Mutating a minibinder against an anti-sigma factor antagonist

The target was an anti-sigma factor antagonist from Streptosporangiaceae.

Target sequence: MFQADLTINDGIVVIQLSGDLDASSAPSFHEILQQAAGHSPERLCLAMHNLKYISSAGVRGLVFARQKMGDDVEVIVEGANESVAETIRLTGMEHALTIRSSFSG

Starting minibinder: SNEIDRVADRFIALVKKGDPGLIEEIREVGHQLLDLLDNAEDPDAFMRMTKKTVKRVLKLLAQQ

The predicted pose of the binder on its target:
Amino acid sequence: MFQADLTINDGIVVIQLSGDLDASSAPSFHEILQQAAGHSPERLCLAMHNLKYISSAGVRGLVFARQKMGDDVEVIVEGANESVAETIRLTGMEHALTIRSSFSG
Amino acid sequence: SNEIDRVADRFIALVKKGDPGLIEEIREVGHQLLDLLDNAEDPDAFMRMTKKTVKRVLKLLAQQ
């Protein structure tokens, strides 16, 4: 089951993602990204430690996040597993984001 | 758009397997995806980035 939980501290918004980010869950992701943007953060962290899968529909959500936040906001992907990270690379998103390794490396 | 996403997912899944036995299927799905992307009106950033990736992969496979 997909879950996205938003926390805010000063200029940093963290969205904790779990489950599968695909066509069925992308609308929920889109909605929480709009909520995150409403806080005008300096940095957005997409915590993917518990995210098992991302489809093309999910990657479109990452594109939306990049565009919605604007150039001044750092968008960070943290803790993506090997499979999720490879999908992000194969769709060309890796240079638009700051990607940090998972703790289990 | 939904069809582009489905075919993109298929392409990505095939590439991630890293199986030389799938090269012909990767080519077929890759060209299908390029056709969809080339015929898309008003392509968004995802489509433009995906098109570049598909072209790169197909070029590498042609060097076999």

Every structure and binding effect described here was predicted by a model, and none should be taken as an experimental result.

The first round made the mutation T53K in the binder's third helix, and predicted affinity rose. The threonine had rested on the target's L90 and hydrogen-bonded to its backbone. Lysine gave up that bond but kept the packing, reached G92 and formed a salt bridge with E94, probably helped by its length and positive charge. This became the parent sequence.

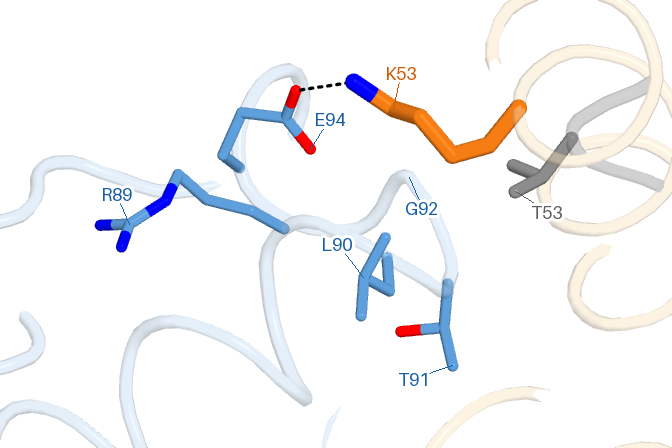
T53K near target L90, G92 and E94, with the old side chain gray, the new one orange and target residues blue. Here and below, any dashes link polar atoms that lie close in one sampled model; the text follows the consensus of the predictions, so the two can differ.

Round two tried F46W, also in the third helix, and came out far behind in the prediction. Phenylalanine had lain against the target's S56, V59, R60 and T91. Tryptophan exchanged T91 for V63, suggesting that the larger ring sat differently in this partly hydrophobic patch.

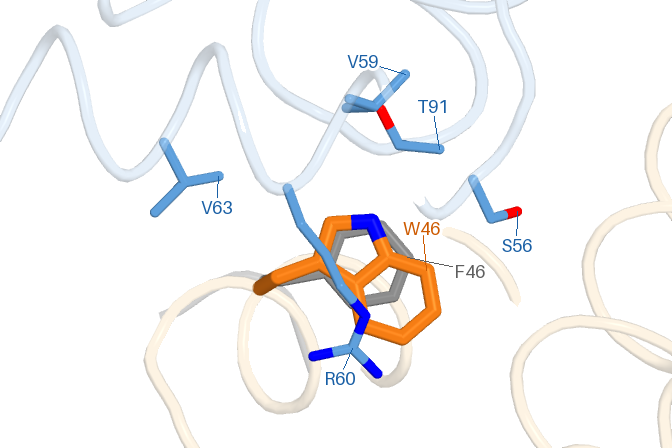
F46W with target S56, V59, R60, V63 and T91.

Round three combined D9T with K53W, and predicted affinity fell steeply. In the first helix, D9 had packed against the target's S55 and S56, hydrogen-bonding to both the side chain and backbone of S56. Threonine kept only the backbone bond, while W53 lost the salt bridge to target E94. Either loss could have mattered.

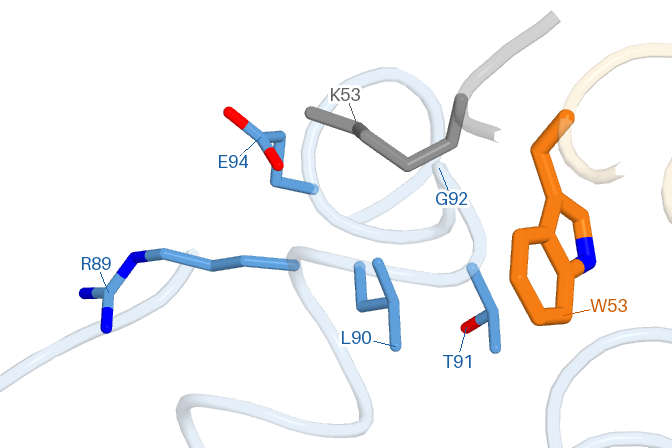
K53W with target L90, T91, G92 and E94.

With A8Q and V57D, in round four, the predicted effect was negative. Glutamine made fuller contact with the target's S56, but neighbouring D9 stopped packing there. Binder position 57 only grazed target L90 before and after, and aspartate, a poor helix former, may have unsettled the third helix.

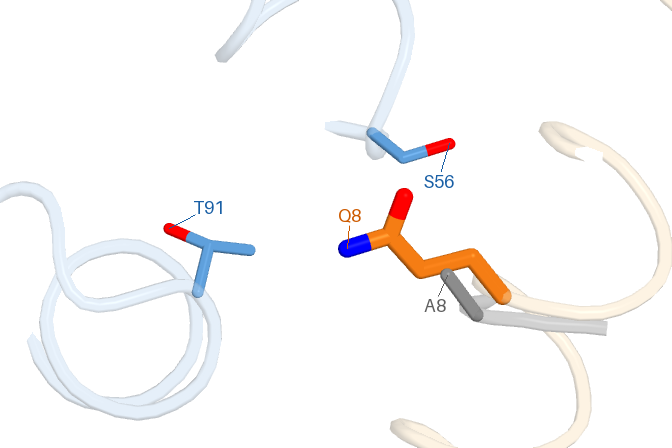
A8Q with target S56 and T91.

Round five paired F46L with M47A, leaving the binder less likely to bind, by the model. Leucine held the target's V59 and R60 and added V63, but let go of S56 and T91. Alanine removed the methionine's faint contact with R60. Hydrophobic character alone seemed insufficient at 46, although the second mutation clouded that reading.

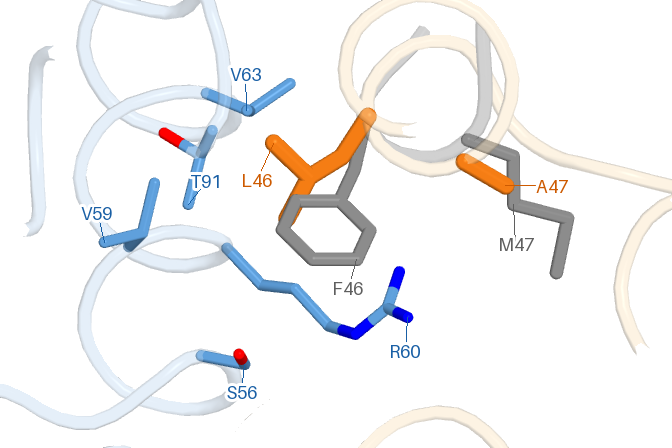
F46L and M47A with target S56, V59, R60, V63 and T91.

Round six introduced M47E and T50V, which came out ahead in the prediction. Glutamate turned the faint contact with the target's R60 into a salt bridge, joining the binder's D5 and D44 around that arginine. Valine, similar in shape to threonine but nonpolar, packed against target T91, which had scarcely been touched from position 50. Both were plausible contributors, and both entered the parent sequence.

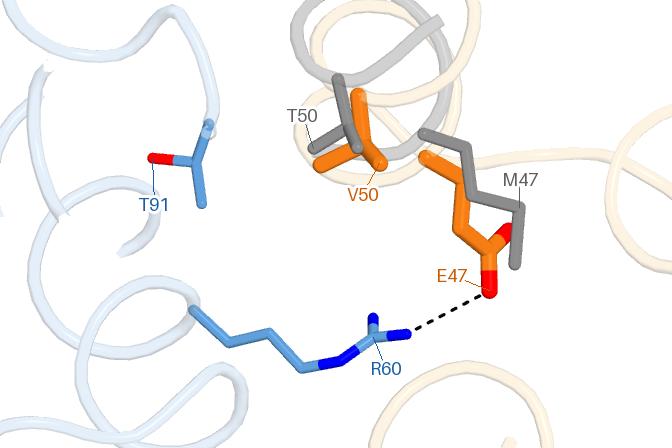
M47E and T50V with target R60 and T91.

Predicted affinity fell in round seven, with K16R and M49D. Lysine, in the first helix, had hydrogen-bonded to the target's S83 and T87 and packed against S83, E86 and L90. Arginine gained a salt bridge to E86 but lost T87, L90 and the bond to the S83 backbone. Aspartate at 49 gave up the packing on target M93. The new charge pair apparently could not offset these losses.

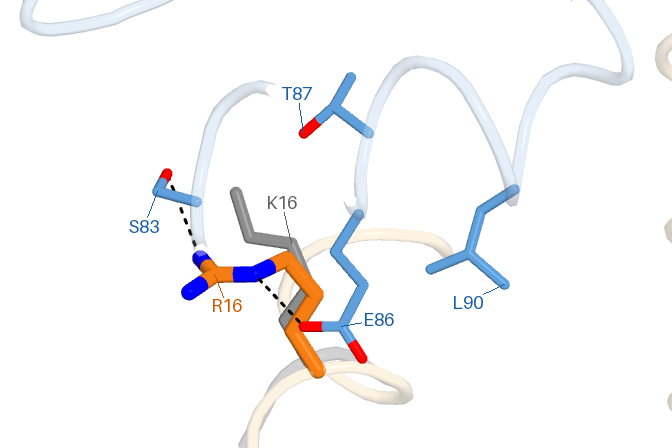
K16R with target S83, E86, T87 and L90.

Round eight tested E47Y alone, and the predicted effect was strongly negative. The salt bridge with the target's R60 gave way to a glancing contact, and the binder's D5 stopped packing on that arginine. This supported a role for the negative charge at 47, though tyrosine's bulk may also have hurt.

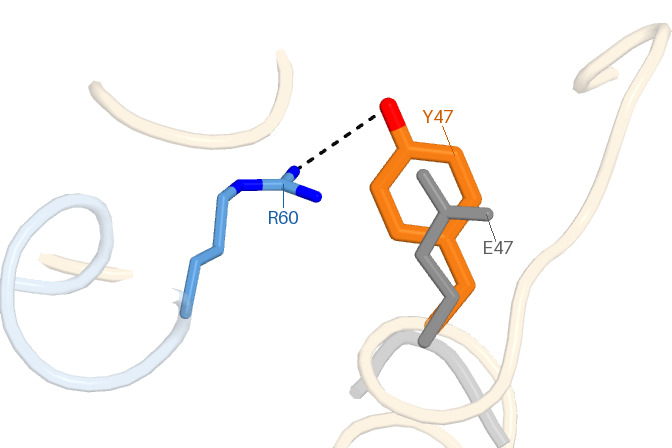
E47Y with target R60.

K53R, in round nine, left predicted affinity about unchanged. By now the parent's lysine also hydrogen-bonded to the backbone of target R89. Arginine preserved this bond, the L90 packing and the E94 salt bridge, traded G92 for T91 and added a hydrogen bond to H95. Either long, positive side chain seemed to serve, and the parent sequence kept lysine.

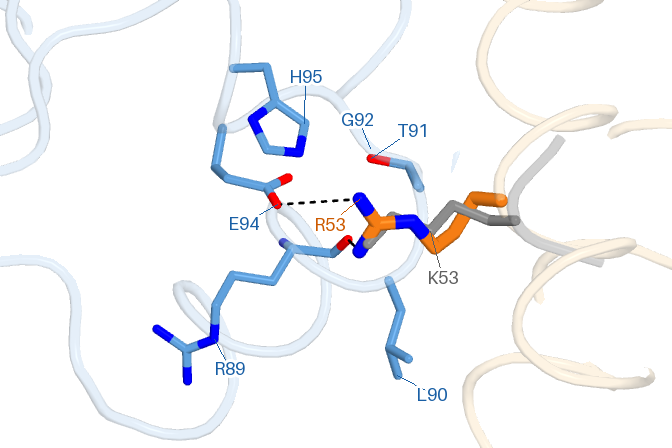
K53R with target R89, L90, T91, G92, E94 and H95.

Round ten brought I12W and F46S, and the design was far less likely to bind, by the model. In the first helix, I12 had packed on the target's T87 and L90, whereas tryptophan lay on L90 and T91. The parent's F46 now reached target V63 as well, and serine retained only that and R60, losing S56, V59 and T91. Extra bulk at one site apparently did not replace the ring removed from the other.

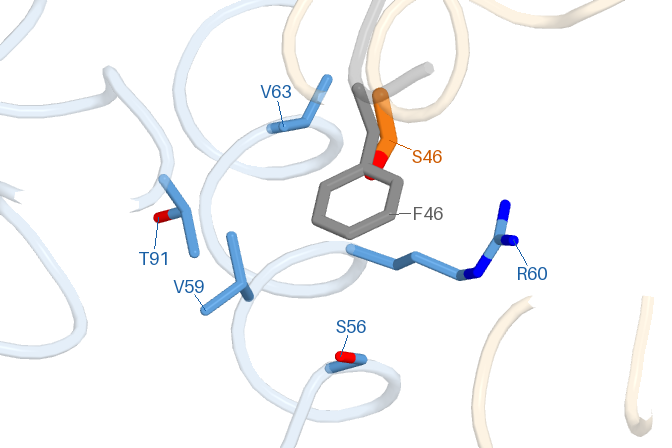
F46S with target S56, V59, R60, V63 and T91.

D5N with K16S came out behind in the prediction in round eleven. Asparagine, in the first helix, still packed on the target's S56 and R60, but offered R60 a neutral hydrogen bond in place of a salt bridge. Serine at 16 was presumably too short to reach target S83 and T87, and the lysine's hydrogen bonds disappeared.

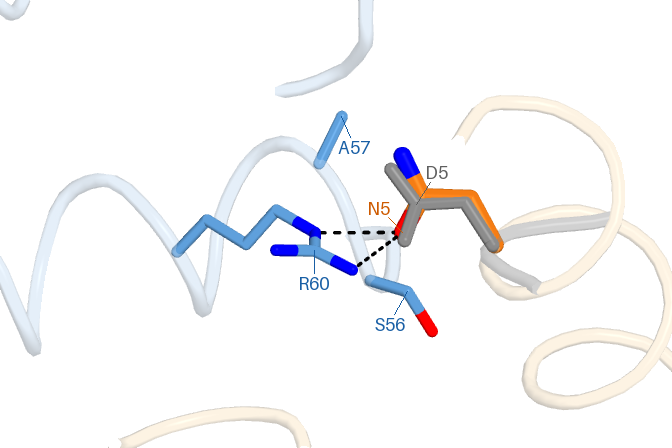
D5N with target S56, A57 and R60.

Round twelve made D9L and K53N, and predicted affinity dropped sharply. Leucine touched the target's S56, but its side chain could not accept hydrogen bonds as aspartate had. Asparagine bonded to the backbone of target L90 instead of R89 and lost the E94 salt bridge. As in round three, positions 9 and 53 changed together, so their effects could not be separated.

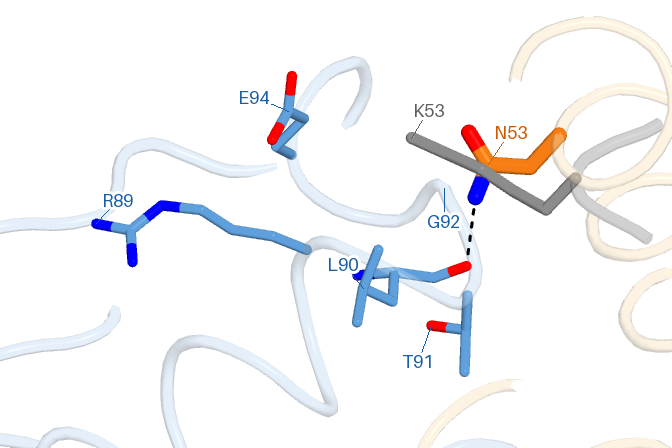
K53N with target R89, L90, T91, G92 and E94.

In round thirteen the mutations were I26A and V54A, and the predicted effect was positive. These positions, in the second and third helices, made no lasting contact with the target before or after. Elsewhere, the binder's M49 gained packing on target T91 and G92, and K53 on T91. The smaller side chains may have let the helices settle differently, but the same M49 contacts had appeared in poorer variants, so the contacts did not fully explain the gain. Both alanines joined the parent sequence.

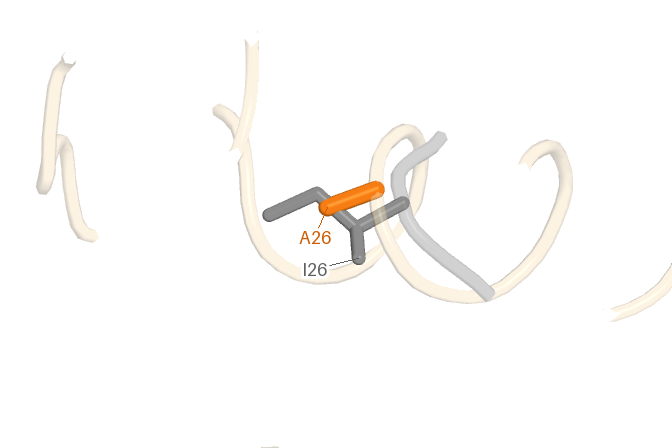
I26A, with no target residue close enough to be drawn.

Round fourteen, D5F with K53A, came out roughly level in the prediction. Salt bridges from binder positions 5 and 47 to target R60 were lost, as was that from 53 to E94. However, F5 packed on the target's S56, A57 and R60 and made a backbone hydrogen bond to S56, while the binder's R56 bonded to the backbone of target L90. These new contacts may have compensated for the charge pairs. The parent sequence stayed as it was.

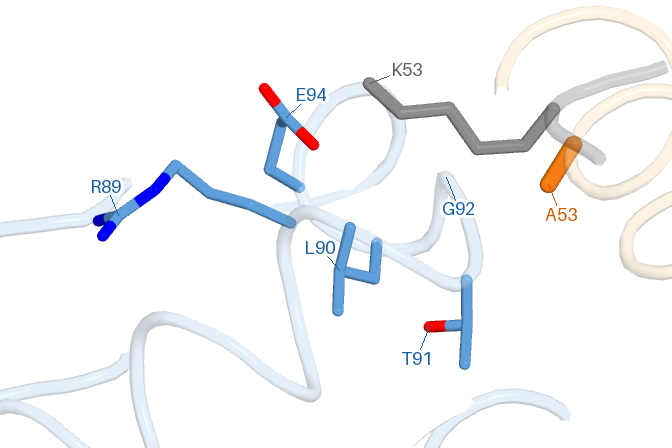
K53A with target R89, L90, T91, G92 and E94.

Round fifteen joined F46Y to E47R and finished far behind in the prediction. Tyrosine added only a hydroxyl, yet lost the packing on the target's S56 and T91. Arginine placed a positive charge beside target R60, probably turning attraction into repulsion.

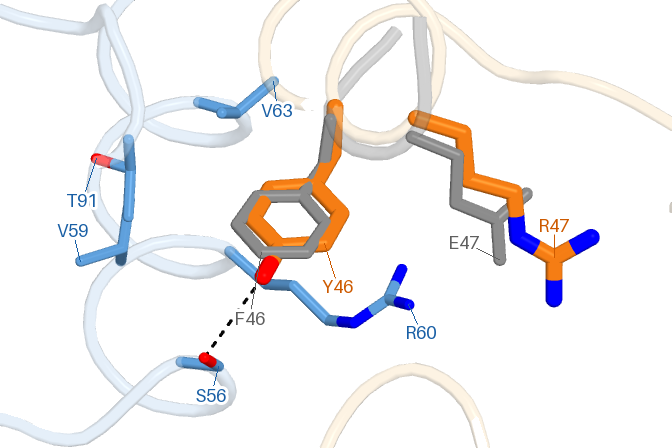
F46Y and E47R with target S56, V59, R60, V63 and T91.

For D5A and V15I, in round sixteen, the predicted effect was large and negative. Alanine lost the target's R60 and only brushed S56, offering neither aspartate's charge nor phenylalanine's broad surface. Isoleucine, in the first helix, packed on target L90 just as valine had. The contacts pointed toward position 5, though its effect was not isolated.

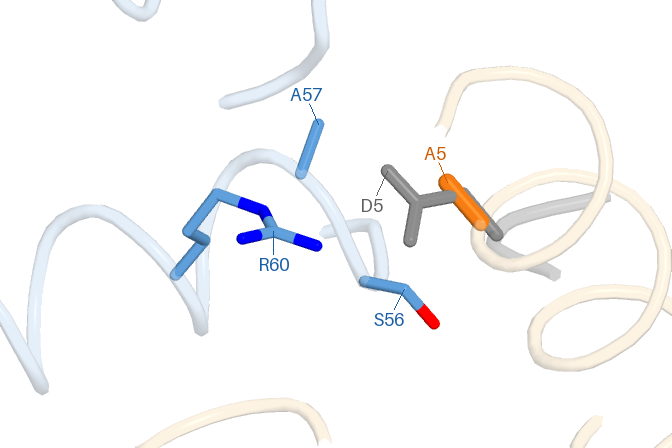
D5A with target S56, A57 and R60.

Round seventeen tried A8P, and predicted affinity fell a long way. Alanine had only skimmed the target's S56, but with proline the model could not place the binder reliably. Proline lacks a backbone amide hydrogen and may have distorted the first helix, which carried D5 and D9.

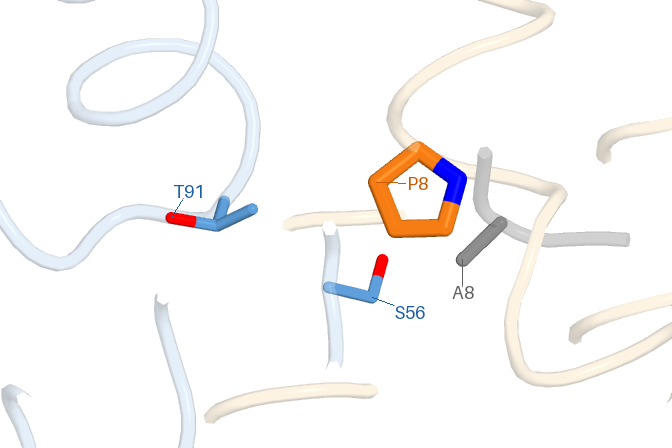
A8P laid onto the parent's pose, with target S56 and T91.

The best design was therefore the one from round thirteen, carrying I26A, M47E, T50V, K53K's predecessor mutation T53K, and V54A. It came out far ahead of the start in the prediction, with a confidently modelled interface.

Final minibinder: SNEIDRVADRFIALVKKGDPGLIEEAREVGHQLLDLLDNAEDPDAFERMVKKKAKRVLKLLAQQ

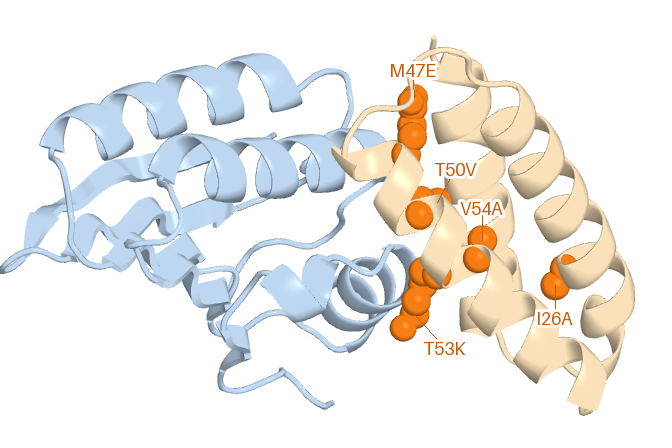
The final complex, with the target pale blue, the binder pale orange and side chains that differ from the start as orange spheres.

For this target, the predictions favored a nonpolar centre edged by matching charges and hydrogen bonds. The binder's F46 spanned the target's S56, V59, R60, V63 and T91, and every variant replacing it fared worse. Binder I12 and V15 covered target L90, while M49 and V50 covered T91. Around them, the model favored acids at binder positions 5, 44 and 47 facing target R60, aspartate at 9 for target S56, lysine at 16 for target S83 and T87, and lysine or arginine at 53 for target E94. D44 was never varied, and phenylalanine at 5 with alanine at 53 was a comparable alternative. Away from the interface, the paired alanines at 26 and 54 also helped. The predictions argued against tryptophan at 46, tyrosine or a positive charge at 47, proline within the first helix, and stripping polar contacts without supplying anything in their place.